Target, the Fe-S cluster assembly iron-binding protein IscA from Bacillales: MNMTEQAKTYIQQAMVENAVDTIRFYSVAGCCGSSLAVALQPAEESDLVEIIDEVKIAIQPEMKEELSNVTIATEEDNGELSLVLEGYNPSACC

Starting design, a 94-residue minibinder: GRSLDEVFEELLDEFKFISDRRKRIIRREFRRNKDKAKVYRDPKTGRIIYEIPFSNPEFKTKKGYVVLAEEKDDYRLVVEFFKDGRVKIIIEIP

Predicted complex (target, then binder):
Amino acid sequence: MNMTEQAKTYIQQAMVENAVDTIRFYSVAGCCGSSLAVALQPAEESDLVEIIDEVKIAIQPEMKEELSNVTIATEEDNGELSLVLEGYNPSACC
Amino acid sequence: GRSLDEVFEELLDEFKFISDRRKRIIRREFRRNKDKAKVYRDPKTGRIIYEIPFSNPEFKTKKGYVVLAEEKDDYRLVVEFFKDGRVKIIIEIP
Repeated sequence: MNMTEQAKTYIQQAMVENAVDTIRFYSVAGCCGSSLAVALQPAEESDLVEIIDEVKIAIQPEMKEELSNVTIATEEDNGELSLVLEGYNPSACC
Repeated sequence: GRSLDEVFEELLDEFKFISDRRKRIIRREFRRNKDKAKVYRDPKTGRIIYEIPFSNPEFKTKKGYVVLAEEKDDYRLVVEFFKDGRVKIIIEIP
């Protein structure tokens, strides 16, 4: 998993504003399987914790392979940023 | 307890990593499509799950969007973005 410089800055600013030091990647239940979720929240006991470019990342182990080649990036829309995952291909379900 | 609309609005406002313009579009599509939600109970947790899919060209991208989640007081909002402009809104109510 990699991160662009702009994504790093964007995430770090959000962490300061929300008094949180971790971005967590985890699966949530769906009707035909699991969906990925991304949130600013503490790691859970079973999470894989990594530091990438000075950003603390928690990954639920079930998501590790799916995220291994993903780049955390940004997309700009009318001067506003959004976080995107380059190389992530979410499953269609139900 | 909180209604479906209250959960959606409160948690959407808390989303980080997505532009305000795109939040406004998601809000509009929720209001248009919520009566067509797929609704079921998660047998593991007993929670009520609402799945509200929509498609909008504004969300088409080569980069892909991150799957976003927020939770508060056991309520959860998940929004999954697909490269082809499909979006899935998932709301969990305890």

The site has a hydrophobic patch, an acidic stretch and exposed strand edges. The binder's F17 rests among target Y10, I11, A14, I23, L40 and L83. Its R21, R22 and K63 form salt bridges with target D77, E75 and E86, respectively, while the strand carrying its V67 and A69 hydrogen-bonds to the backbone of target V38. Every structure and binding outcome here is computed rather than measured.

## Candidate 1: positions 21 and 63

What R to K at position 21 and K to F at position 63 produce is weaker predicted binding. The model cannot place this binder reliably, so its contacts are unknown. Lysine keeps the charge that R21 offers target D77, but phenylalanine cannot replace K63's salt bridge to target E86. That makes position 63 the likelier cause, though the pair does not separate them.

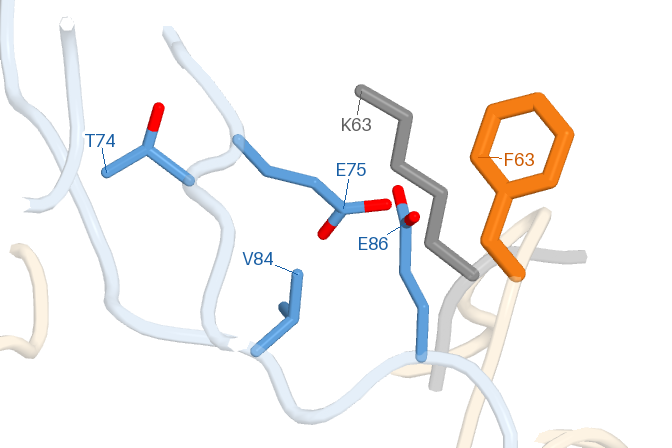
K to F at position 63 near target T74, E75, V84 and E86, with the old side chain gray, the new one orange and target residues blue. Dashes in these pictures mark polar contacts in a single prediction; only those that persist from model to model count as bonds in the text.

## Candidate 2: positions 17 and 20

F to L at position 17 and D to S at position 20 yield a binder predicted to be tighter. The smaller L17 keeps target Y10, L40 and L83 but gives up I11, A14 and I23. S20 preserves a backbone hydrogen bond to target E80 without placing a negative charge beside it. Relief of that repulsion may help, although either substitution could be responsible. Both enter the running best.

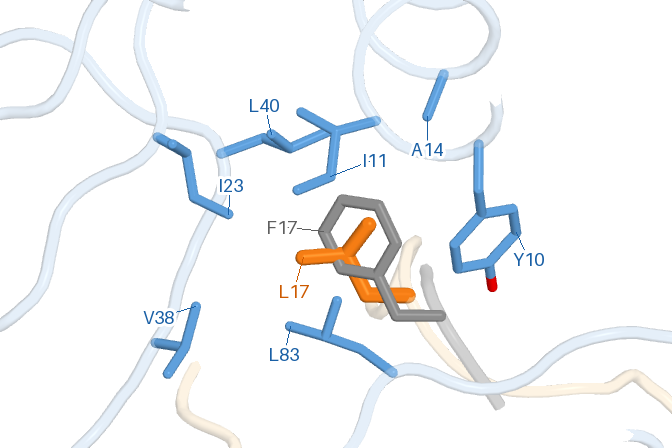
F to L at position 17 among target Y10, I11, A14, I23, V38, L40 and L83.

## Candidate 3: position 65

The predicted effect of Y to K at position 65 is roughly neutral. The binder's Y65 only grazes target V84, L85, Y88 and P90, and lysine finds no lasting partner, so there seems to be little to lose in this pose. The running best keeps its tyrosine.

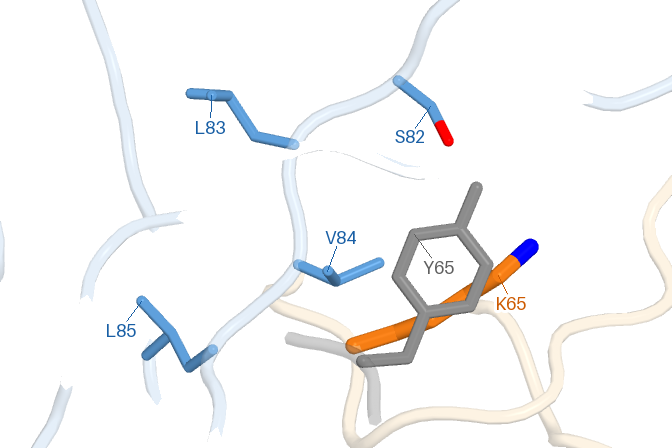
Y to K at position 65 beside target S82, L83, V84 and L85.

## Candidate 4: positions 16 and 17

For predicted binding, K to E at position 16 with L to N at position 17 is strongly detrimental. No dependable pose emerges. In the running best, K16 lies against target N18 and L40, and L17 fills the hydrophobic patch. Burying a polar amide there is probably costly, and the charge reversal next door may add to the damage.

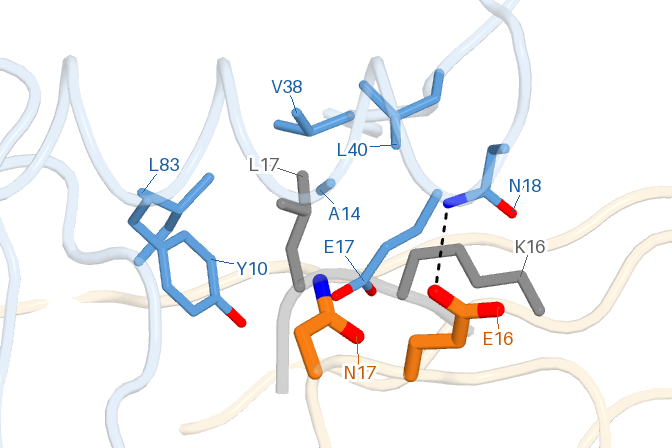
K to E at position 16 and L to N at position 17, with target Y10, E17, N18, L40 and L83.

## Candidate 5: positions 17 and 70

The binder with L to I at position 17 and E to L at position 70 is predicted to fall far short of the running best. Its placement is uncertain. Isoleucine is hydrophobic too, but branches closer to the backbone and may fit poorly against target Y10, L40 and L83. The binder's E70 only brushes target A39 and L40, yet its replacement cannot be ruled out as the cause.

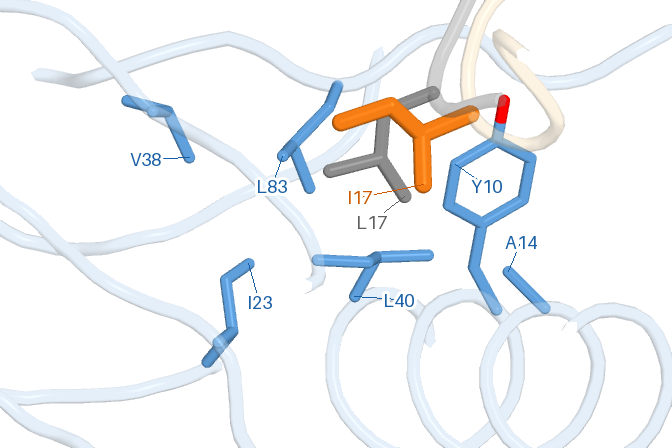
L to I at position 17 among target Y10, A14, I23, V38, L40 and L83.

## Candidate 6: positions 21 and 22

With R to Y at position 21 and R to E at position 22, predicted binding worsens sharply. The model settles on no trustworthy complex. In the running best, R21 pairs with target D77, and R22 with both E75 and D77. Removing two positive charges and adding a negative one plausibly turns attraction into repulsion.

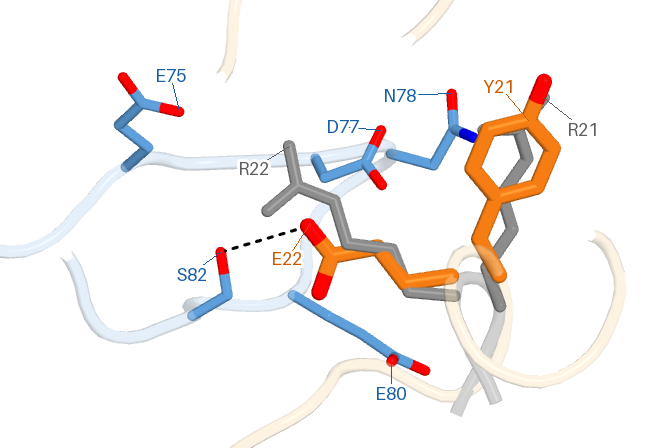
R to Y at position 21 and R to E at position 22, facing target E75, D77, N78, E80 and S82.

## Candidate 7: positions 65 and 67

Y to F at position 65 and V to A at position 67 produce tighter predicted binding. F65 packs against target Y88 and P90 and forms a backbone hydrogen bond with L85, where tyrosine made only glancing contact. A67 lets go of target L36 but retains A37 and the backbone bond to V38. Trimming these side chains may let the strand settle closer, even as the binder's L17 loses target L83. Both substitutions are carried forward.

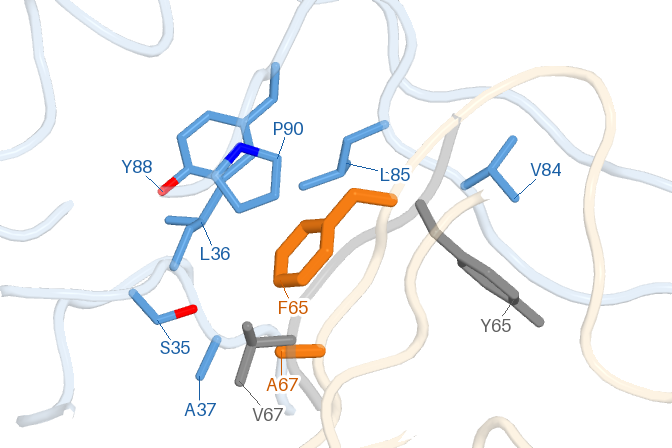
Y to F at position 65 and V to A at position 67, with target L36, A37, L85, Y88 and P90.

## Candidate 8: positions 16 and 19

K to E at position 16 and S to I at position 19 yield a much looser binder in the prediction. The new E16 sits close to target E17, like charge against like charge. I19 trades serine's hydrogen bond to target E80 for packing against D77 and E80, putting a nonpolar group beside two acids. Either mismatch could contribute.

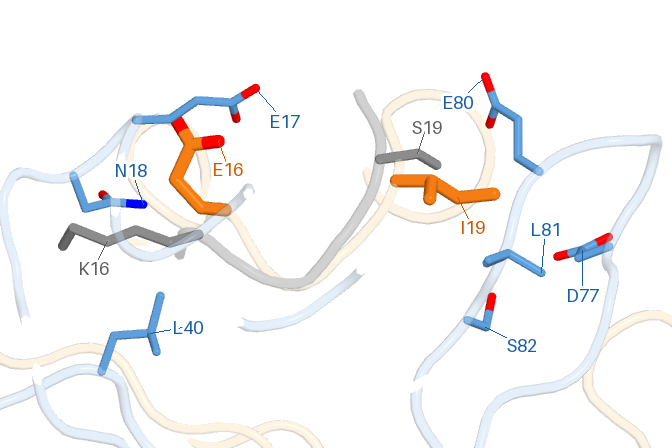
K to E at position 16 and S to I at position 19, near target E17, N18, D77 and E80.

## Candidate 9: position 42

The computed effect of D to E at position 42 is unfavorable for binding. The side chain grows by one methylene and keeps its charge. Both versions make only marginal contact with target A29, so the contacts do not explain the loss.

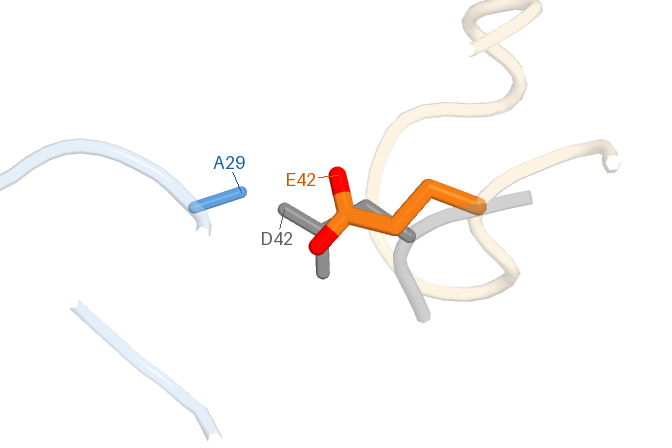
D to E at position 42 beside target A29.

## Candidate 10: positions 80 and 86

For binding to the target, E to A at position 80 with R to K at position 86 is predicted to be detrimental. Alanine cannot make the hydrogen bond that the binder's E80 forms with target S35, and K86 loses arginine's faint contact with target C94. The missing hydrogen bond is the more obvious suspect, but neither substitution is tested alone.

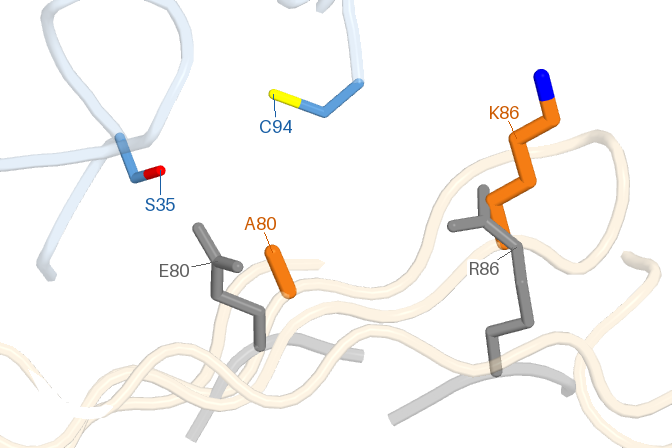
E to A at position 80 and R to K at position 86, with target S35 and C94.

## Candidate 11: positions 17 and 65

The binder with L to F at position 17 and F to Y at position 65 underperforms the running best in the model. Both are starting residues. F17 regains target I11, A14, I23 and L83, and Y65 keeps the contacts of F65. Elsewhere, the binder's R21 loses a salt bridge to target E80, and its K62 a backbone hydrogen bond to target E75. Wider hydrophobic contact evidently does not guarantee a better prediction.

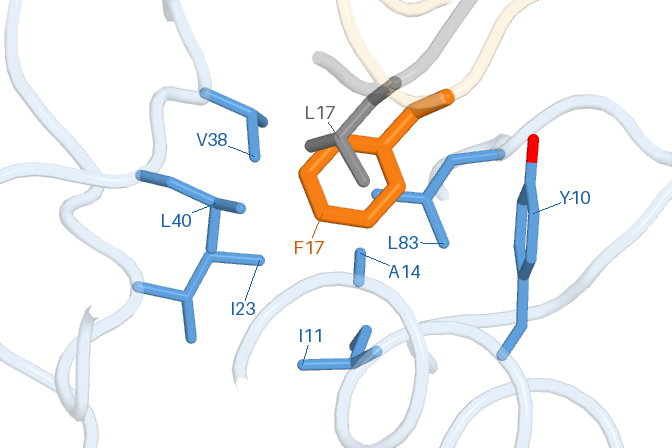
L to F at position 17 among target Y10, I11, A14, I23, V38, L40 and L83.

## Candidate 12: positions 63 and 64

With K to M at position 63 and G to E at position 64, predicted binding worsens. Methionine still touches target V84, but loses lysine's contact with E86 and its hydrogen bond to the T74 backbone. E64 reaches target P90, while the binder's F65 parts from target L85 and Y88. Losing either the lysine's amine or the glycine's flexibility could shift this loop.

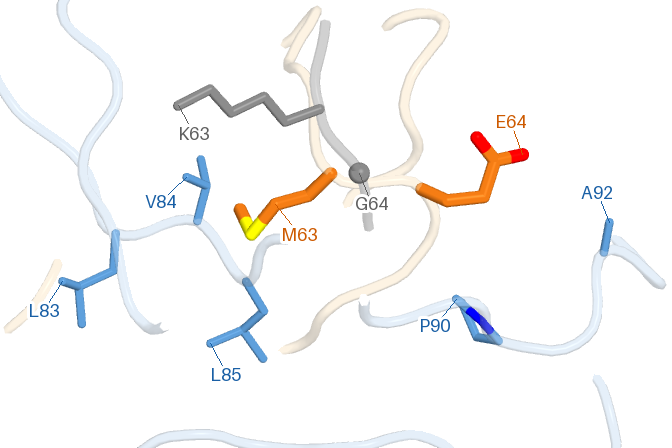
K to M at position 63 and G to E at position 64 near target V84, L85 and P90, with the old binder laid onto the new pose.

## Candidate 13: positions 16 and 17

What K to H at position 16 and L to Y at position 17 produce is far weaker predicted binding. There is no reliable pose to inspect. Tyrosine would bring bulk and a hydroxyl to leucine's place against target Y10 and L40, while histidine is shorter than lysine and mostly uncharged. Their shares in the loss are unknown.

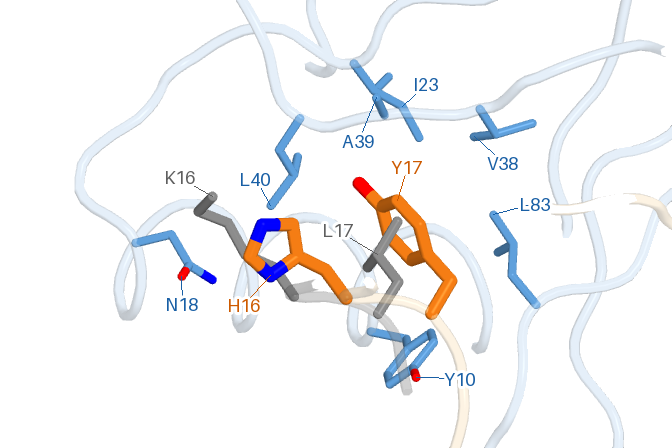
K to H at position 16 and L to Y at position 17, with target Y10, N18, I23, L40 and L83.

## Candidate 14: position 21

R to V at position 21 yields a binder predicted to be about equivalent to the running best. The salt bridge to target E80 disappears, and valine only skims D77, N78 and E80. Meanwhile, the binder's L17 gains target I11 and L83, which may compensate. R21 stays, but looks dispensable, which hints that positions 63 and 22 mattered more in candidates 1 and 6.

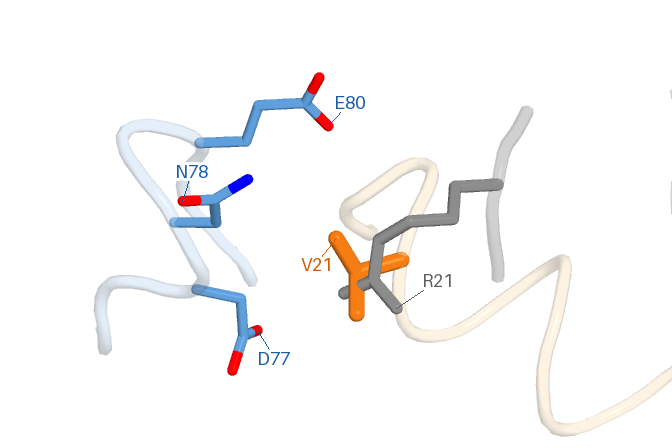
R to V at position 21 beside target D77, N78 and E80.

## Candidate 15: position 70

The modelled effect of E to P at position 70 is unfavorable for binding. Only a light touch on target L40 is lost directly, though polar contacts with target E75 and E80 vanish elsewhere. Proline lacks a backbone NH and suits strands poorly, so it may disturb the segment that pairs with target V38.

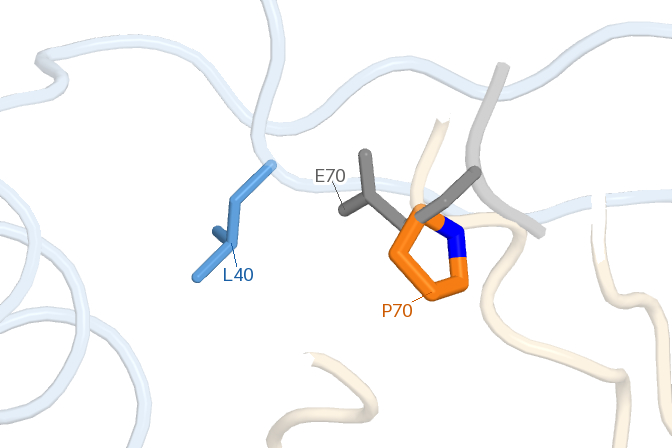
E to P at position 70 near target L40.

## Candidate 16: position 63

For predicted binding, K to Q at position 63 is detrimental. Glutamine still lies against target E86, but loses V84 and the hydrogen bond to the T74 backbone. This single substitution agrees with the phenylalanine and methionine candidates, suggesting that a long, positively charged side chain suits this acidic surface.

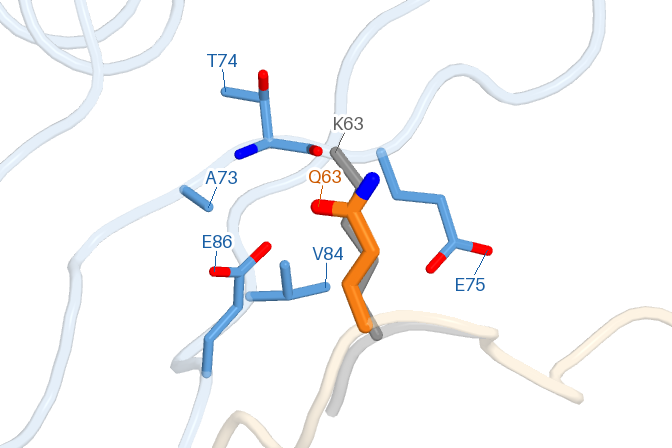
K to Q at position 63 with target A73, T74, E75, V84 and E86.

## Candidate 17: position 80

The binder with E to N at position 80 is predicted to outbind the running best by a wide margin. A hydrogen bond to target S35 gives way to one with the backbone of L36. The binder's L17 also gains target I11 and A14 and a backbone bond to L83. Shedding a negative charge may help against this acidic target, but the alanine in candidate 10 did that too. The likelier advantage is a short amide able to bond to the target's backbone. The substitution is kept.

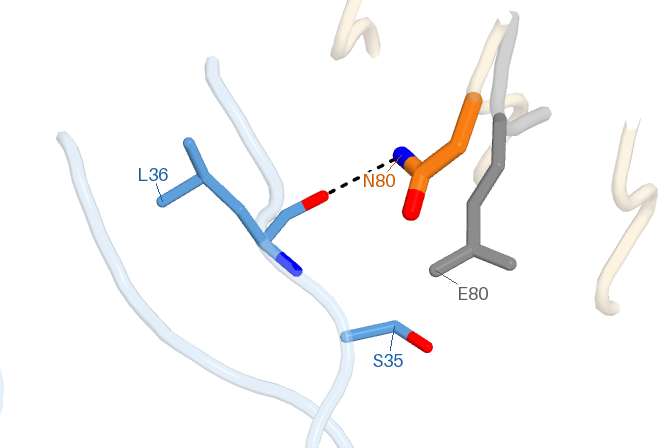
E to N at position 80 beside target S35 and L36.

## The resulting design

The best design overall is candidate 17: GRSLDEVFEELLDEFKLISSRRKRIIRREFRRNKDKAKVYRDPKTGRIIYEIPFSNPEFKTKKGFVALAEEKDDYRLVVNFFKDGRVKIIIEIP

It differs from the start by L17, S20, F65, A67 and N80. Its modelled interface is confident, and its predicted binding is far better.

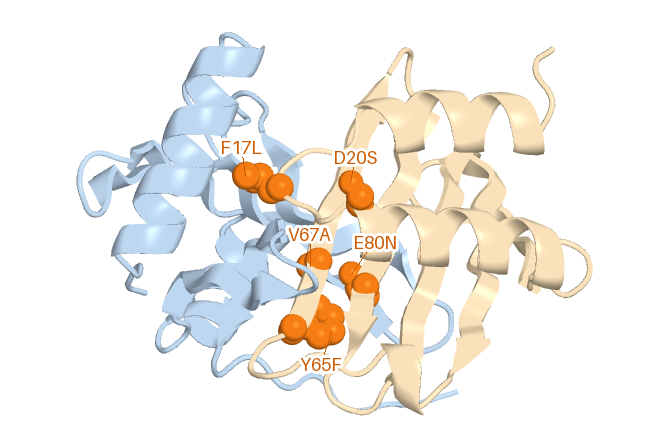
The final complex, with the target pale blue, the binder pale orange and side chains that differ from the start as orange spheres.

## What this target wants

The predictions favor a binder that covers the hydrophobic patch and hydrogen-bonds to the target's exposed backbone. Leucine at binder position 17 serves the patch around target Y10, L40 and L83. Along the binder's strand, F65 meets target Y88 and P90, a small A67 lies against L36, and A69 pairs with V38. These preferences at 17, 65 and 67 come from paired substitutions. The clearest single gain is asparagine at binder position 80, bonded to the backbone of target L36.

Facing the target's acidic E75, D77, E80 and E86, the predictions favor lysine at binder position 63 and, less certainly, arginine at 22 and small polar serines at 19 and 20. Position 21 tolerates valine.

They disfavor uncharged replacements for the binder's K63, proline at 70 and a longer acid at 42. With less certainty about the individual cause, they also disfavor acids at 16 or 22, and polar or beta-branched side chains at 17.